A binder for this site on the antibiotic biosynthesis monooxygenase from Actinomycetota had to cover a largely helical surface on which hydrophobic side chains lay among charges of both signs.

The target sequence was: MDPLYLVAVIKPKAEGAATVREFLDSMIAATRDEDGCEMYDLVVGDDDPSTWLMIEKWSSREHWDAHMVTPHVAKGNEALAGLLREPTELRFYSAK

The starting nanobody (VHH) sequence was: EVQLVESGGGLVQAGGSLRLSCVASGIISSDGPQAWYRQPPGNERDWVATIYRGATSYADSVKGRFTVSRDNAKNTLYLQMNSLEPEDTATYYCWDNWNQIWGQGTLVTVSS

Predicted complex (target, then binder):
């Protein structure tokens, strides 16, 4: 099984950023306990602090699919609706 | 325009069963997570269940009683509700995560 690498691009509205961060902090703690989660780090660009990236590595695509249905992701996705400048973009990668 | 339409709600006695459907009109990505939520009268909307590519997850209060499923050929999301209890009374909504849309809701009333 090839590991799955991805980046989630998160663009909070300025007004909603604190709320988005609070939900993301809770989601990060829960996600790191999930089976197959190898990396789950929230980062921000020093030159573009309005865009946040979730840097993720999972043991397999199936592990990430299970992650997407967990309560902490489901509740977070609903709670964050309307707080983002655009929908979260997912960029998938393979190791070189 | 994409719309989600729930159906199958109604009045049912405690211990009974009910099957909700959510039919999508327009183009809906079958690759995205879809979920059921419910809003009890006078309360906030609560998450119930999510399905994504065959993976499922449930709120603790419904585990073992409710089953979420999807028929891709019919573009329809289902919620099978068994062993219904009065506290399951709520308006049930379907949610498509990647399209960011809600259905209009279908009322389920469970009488004792």
């Amino acid at each position: 099984m090839d590991p799955l690498y991805l980046v989630a691009v998160i663009k909070p509205k300025a007004e909603g950023a604190a709320t988005v961060r609070e939900f993301l902090d809770s989601m990060i703690a829960a996600t790191r306990d999930e089976d197959g989660c190898e990396m789950y780090d929230l980062v921000v660009g020093d030159d573009d602090p309005s865009t946040w990236l979730m840097i993720e590595k999972w043991s397999s695509r199936e592990h990430w699919d299970a992650h997407m249905v967990t309560p902490h992701v489901a509740k977070g996705n609903e709670a964050l609706a309307g707080l983002l400048r655009e929908p979260t973009e997912l960029r998938f990668y393979s190791a070189k | 325009e994409v719309q989600l339409v729930e159906s199958g709600g109604g009045l049912v006695q405690a211990g009974g069963s009910l099957r909700l459907s959510c039919v999508a009109s327009g183009i809906i990505s079958s690759d995205g997570p879809q979920a059921w939520y419910r809003q009890p009268p006078g309360n906030e909307r609560d998450w119930v269940a999510t399905i994504y590519r065959g993976a499922t997850s449930y709120a603790d209060s419904v585990k073992g009683r409710f089953t979420v499923s999807r028929d891709n050929a019919k573009n329809t999301l289902y919620l099978q509700m068994n062993s219904l209890e009065p506290e399951d009374t709520a308006t049930y909504y379907c949610w498509d995560n990647w399209n960011q849309i809600w259905g209009q809701g279908t009322l389920v009333t469970v009488s004792s």

Residues were numbered sequentially along each chain, without an antibody numbering scheme. Initially, the binder's CDR2 faced target R61, W64, D65, M68 and V69, its framework lay against P71, A74, K75 and E78, and CDR3 reached N77 and L90. Each candidate was made from, and compared with, the best design so far, termed the template. All structures and outcomes were computed predictions, and none was measured in a laboratory.

The first mutation, N to T at position 99 in CDR3, was predicted to be tolerated, without clear benefit. Neither side chain engaged the target consistently. Binder W98 gained a contact with target M68, but the template was kept.

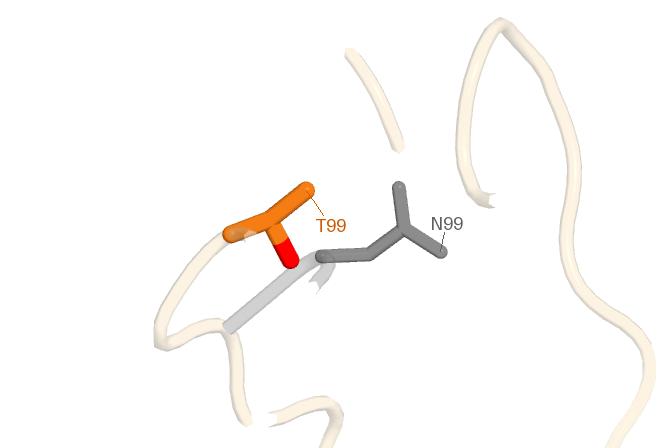
N to T at position 99, with the old side chain gray and the new one orange; target residues, blue in close-ups, were too distant to draw. These views use one predicted model apiece and draw its polar contacts as dashes; the text goes by what most predictions agree on, which may be fewer bonds.

Changing Y to D at position 52 in CDR2 came out level in the prediction and was not adopted. The tyrosine had hydrogen-bonded to target R61 and rested against W64, D65 and M68, whereas the aspartate only grazed target N77. Because the binder had taken a different pose, the tie did not show that aspartate suited the original patch.

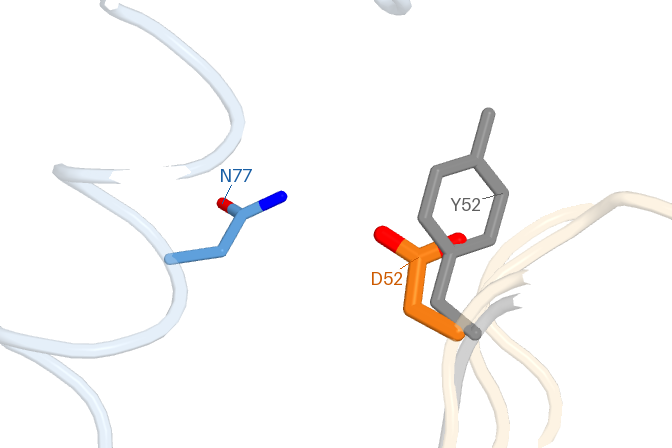
Y to D at position 52 near target N77, with the old binder superimposed on the new pose.

The candidate with S to L at position 57 in CDR2 underperformed severely in silico. Serine had touched target V69 and hydrogen-bonded to its backbone; with leucine, the binder could not be placed reliably. A bulkier side chain unable to form that bond probably suited the position poorly.

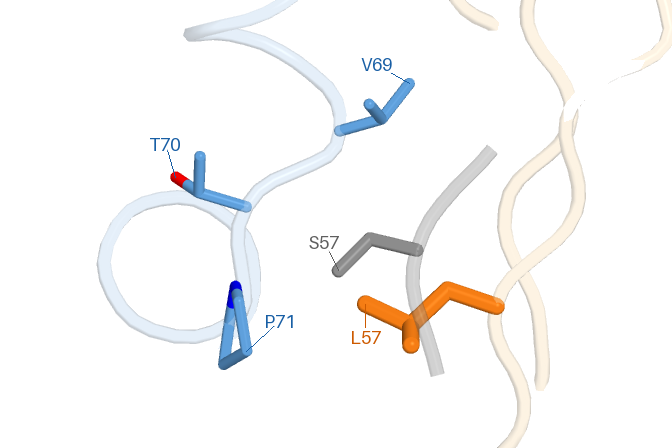
S to L at position 57, beside target V69, T70 and P71.

Mutation of Y to R at position 52 was predicted to be highly damaging. No dependable pose replaced the one in which tyrosine covered target W64 and M68. Arginine would have brought positive charge onto this partly hydrophobic patch, close to target R61, a plausible source of repulsion.

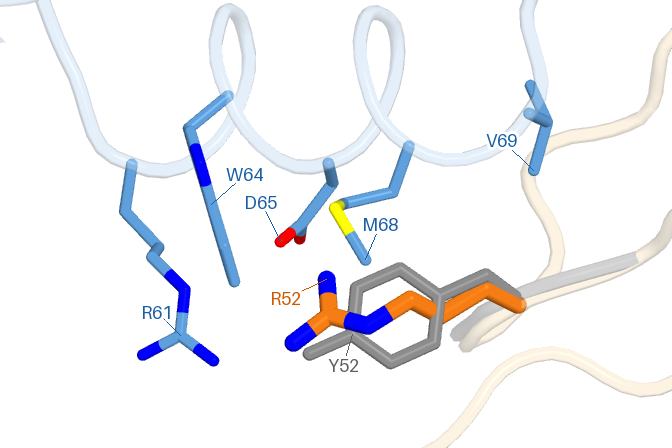
Y to R at position 52, overlaid on the earlier pose, with target R61, W64, D65, M68 and V69.

With Y to K at position 52, the candidate came out far behind in the prediction. Its placement was also uncertain, supporting the inference that a cation could not take over the tyrosine's contacts, despite the nearby target D65.

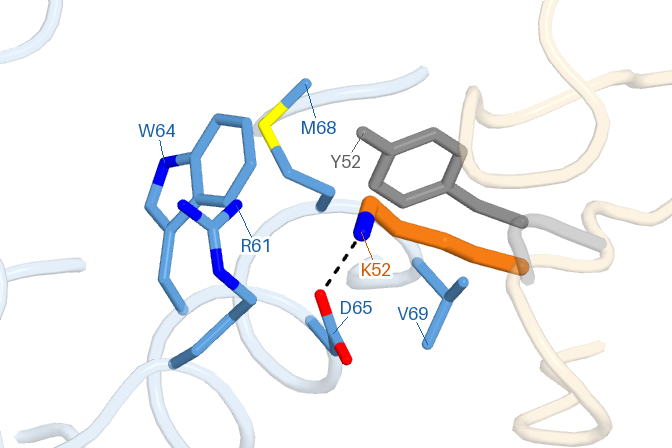
Y to K at position 52, among target R61, W64, D65, M68 and V69.

The change of R to Q at position 53 in CDR2 underperformed by a wide margin in silico. Arginine had formed a salt bridge with target D65, although it lay near the like-charged R61. Neutral glutamine could not supply that ion pair, which may explain why no reliable pose emerged.

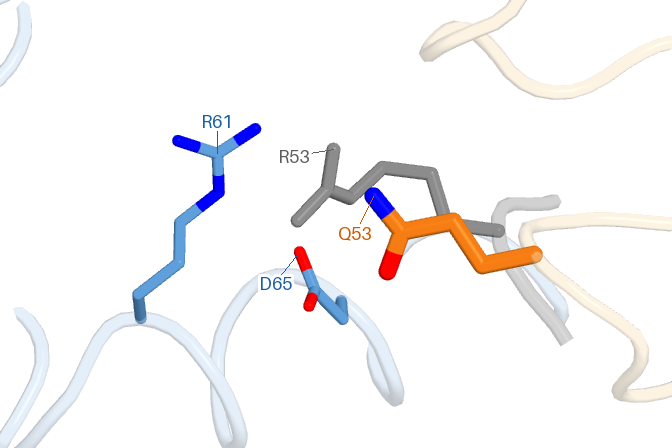
R to Q at position 53, with target R61 and D65.

Reversing the charge, R to E at position 53, was predicted to be strongly damaging. Glutamate might in principle have paired with target R61, but the binder found no convincing placement. Exchanging attraction to target D65 for repulsion was a likely cause.

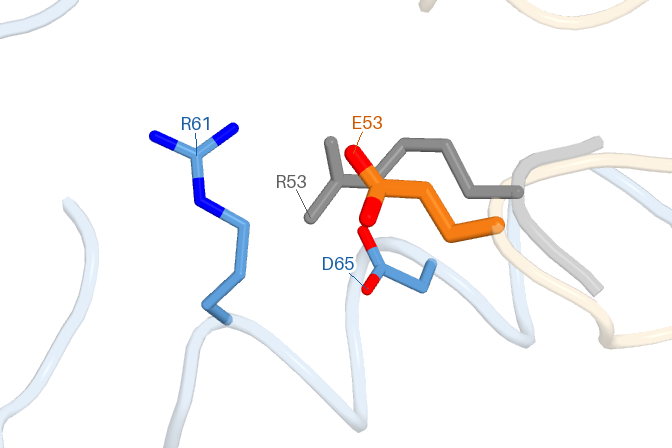
R to E at position 53, with target R61 and D65.

The candidate carrying R to Y at position 53 fell far behind in the prediction. It too lacked a trustworthy pose. Since an amide, an acid and an aromatic ring had all fared badly, the salt bridge to target D65 appeared to matter more than bulk or polarity alone.

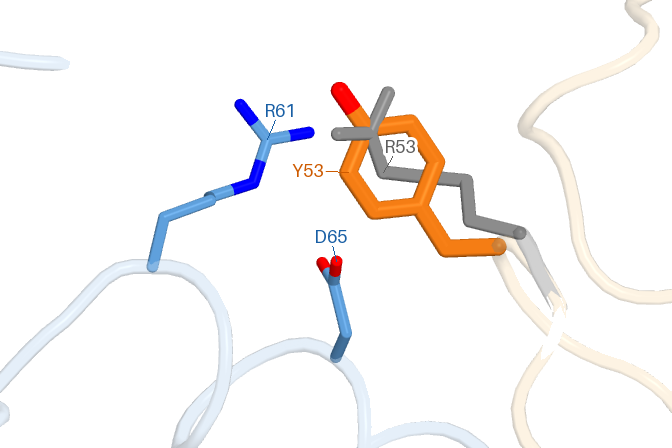
R to Y at position 53, overlaid on the earlier pose, with target R61 and D65.

Mutating S to N at position 57 was predicted to be advantageous, and this candidate became the template. Like serine, asparagine lay against target V69 and hydrogen-bonded to its backbone. The unchanged contacts did not explain the gain, although the longer amide may have offered better geometry for a bond that leucine could not make.

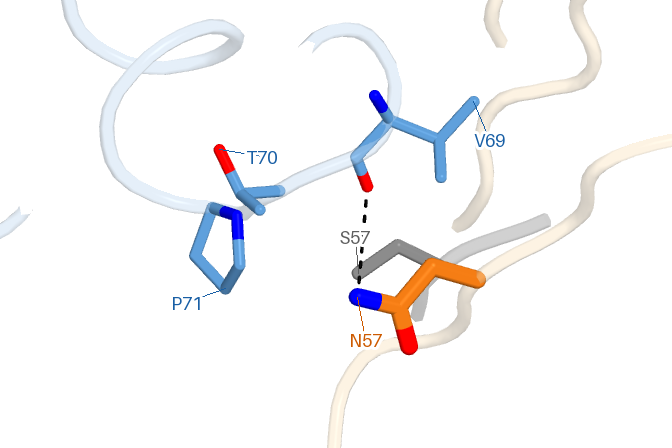
S to N at position 57, beside target V69, T70 and P71.

On this template, A to P at position 55 in CDR2 underperformed heavily in silico. Proline retained alanine's contacts with target D65 and V69. Elsewhere, binder R53 lost its packing against D65 and binder W98 left target L90, while binder R45 gained a salt bridge to target E78. Proline's constrained backbone may have distorted the loop and shifted the interface.

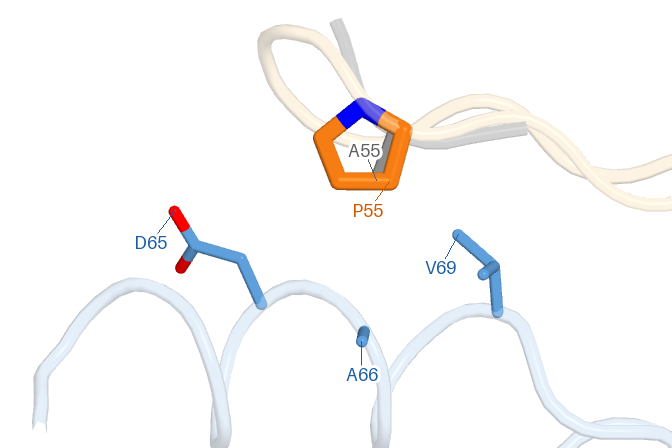
A to P at position 55, with target D65, A66 and V69.

The mutation T to V at position 50 in CDR2 came out behind in the prediction. Valine kept the contact with target V69 and added A74, while binder W95 moved from target N77 to A81 and binder N97 met N77. The added hydrophobic contact brought no net benefit, perhaps because the threonine hydroxyl had helped to organize the binder's surface.

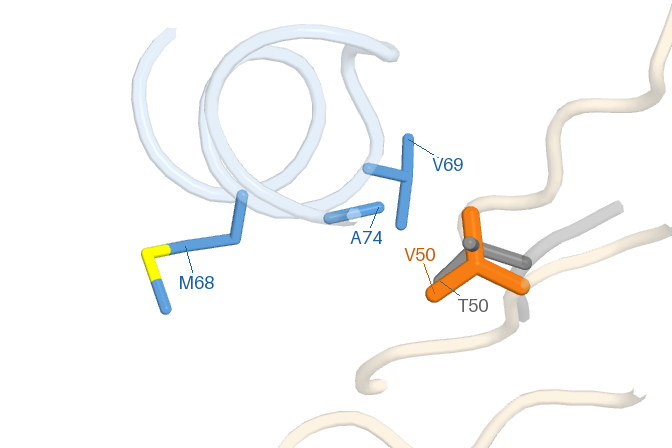
T to V at position 50, with target M68, V69 and A74.

A candidate with T to I at position 56 in CDR2 outperformed the template in silico and replaced it. Both residues merely brushed target V69, but framework R45 gained a salt bridge to target E78. The benefit was therefore possibly indirect, although the same bridge had not rescued proline at position 55.

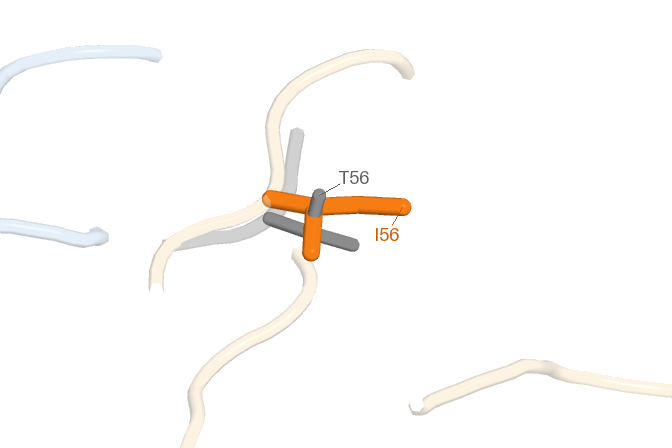
T to I at position 56, with no target residue near enough to draw.

Changing A to V at position 55 was predicted to be damaging. Either side chain touched target V69, so the contacts offered no explanation. The branched valine may have fitted this part of the loop less comfortably than alanine.

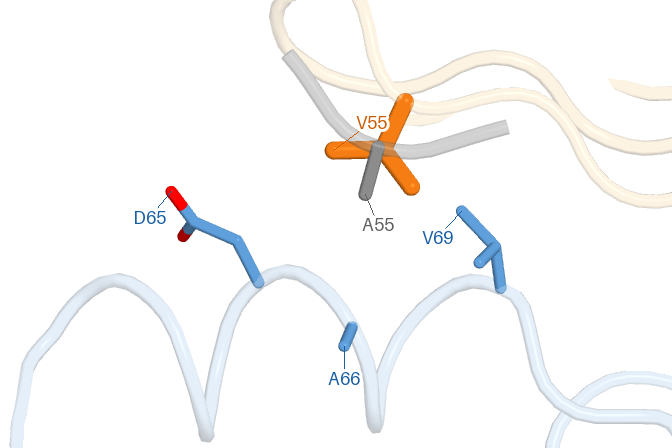
A to V at position 55, with target D65, A66 and V69.

The mutation Y to L at position 52 came out ahead in the prediction and was carried forward. Leucine gave up the hydrogen bond to target R61 but preserved packing against W64, D65 and M68. Binder D31 now formed a salt bridge with R61 and touched target F92, while binder R53 settled against R61. A smaller, uncharged side chain plausibly kept the hydrophobic patch covered while freeing the target arginine for an acidic partner.

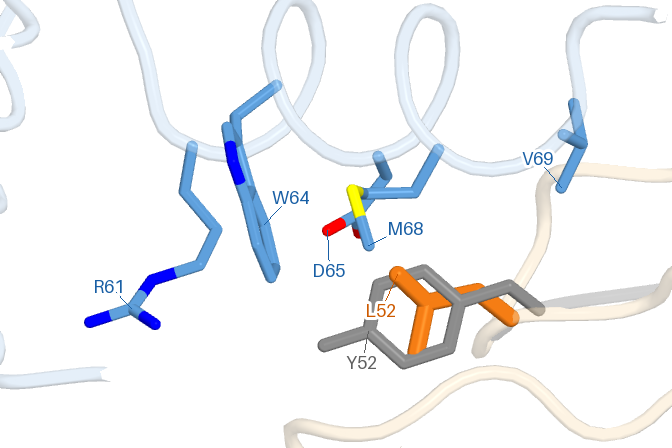
Y to L at position 52, among target R61, W64, D65, M68 and V69.

With G to Y at position 32 in CDR1, the candidate underperformed in silico. Glycine had made no persistent contact, and tyrosine reached target L90. However, binder W98 lost target L90 and F92, and binder D31 also lost F92, suggesting that the new ring displaced more useful packing than it supplied.

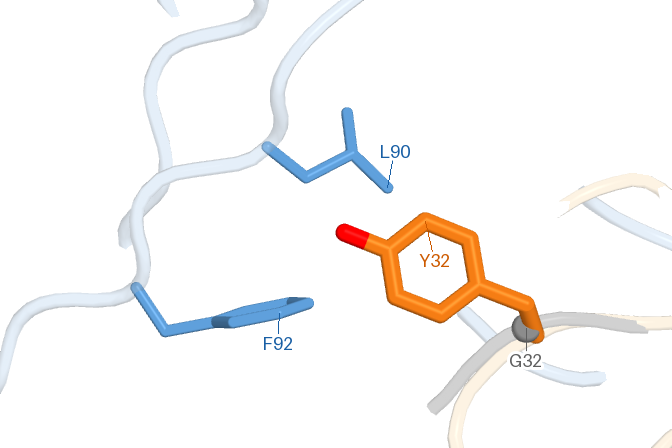
G to Y at position 32, with target L90 and F92.

Mutation of A to N at position 55 left the candidate behind the template in the prediction. Contacts with target D65 and V69 persisted, but packing was lost between binder R53 and target R61 and between binder W102 and target E78. Binder Q100 also lost its hydrogen bond to the backbone of target T88. Taken with proline and valine, this suggested that the position favored a small residue.

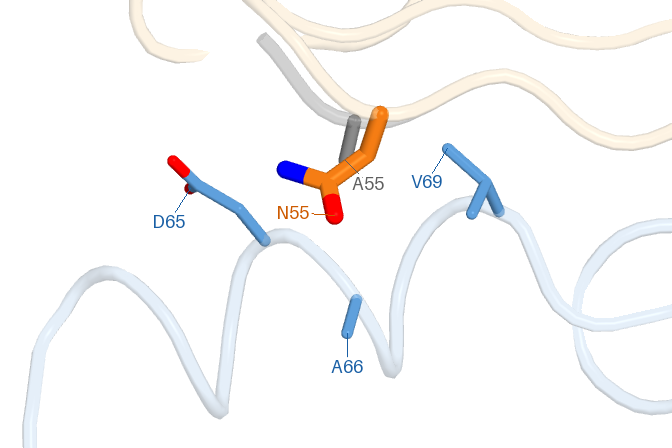
A to N at position 55, with target D65, A66 and V69.

The best design combined S to N at position 57, T to I at position 56 and Y to L at position 52. It far outperformed the starting nanobody in silico, and its interface was modelled with confidence.

Its sequence was: EVQLVESGGGLVQAGGSLRLSCVASGIISSDGPQAWYRQPPGNERDWVATILRGAINYADSVKGRFTVSRDNAKNTLYLQMNSLEPEDTATYYCWDNWNQIWGQGTLVTVSS

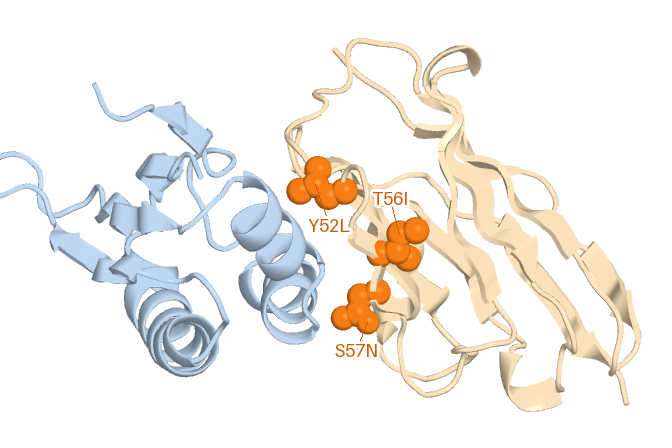
The final complex, with the target pale blue, the binder pale orange and side chains differing from the start as orange spheres.

Overall, the predictions favored a CDR2 that matched the mixed chemistry of the target helix: leucine at position 52 against W64 and M68, arginine at 53 paired with D65, threonine at 50 and a small alanine at 55 beside V69, and asparagine at 57 bonded to the V69 backbone. Isoleucine was preferred to threonine at 56 despite little direct contact. Around this core, the modelled interface paired binder D31 and R45 with target R61 and E78, respectively, set framework aromatics Y37, W47 and W102 along target P71 to E78, and placed binder W98 on target L90 and F92. The predictions disfavored positive charge at binder position 52, loss of the cation at 53, hydrophobic replacements for the polar side chains at 50 and 57, larger or more constrained residues at 55, and a bulky ring at 32 competing with W98.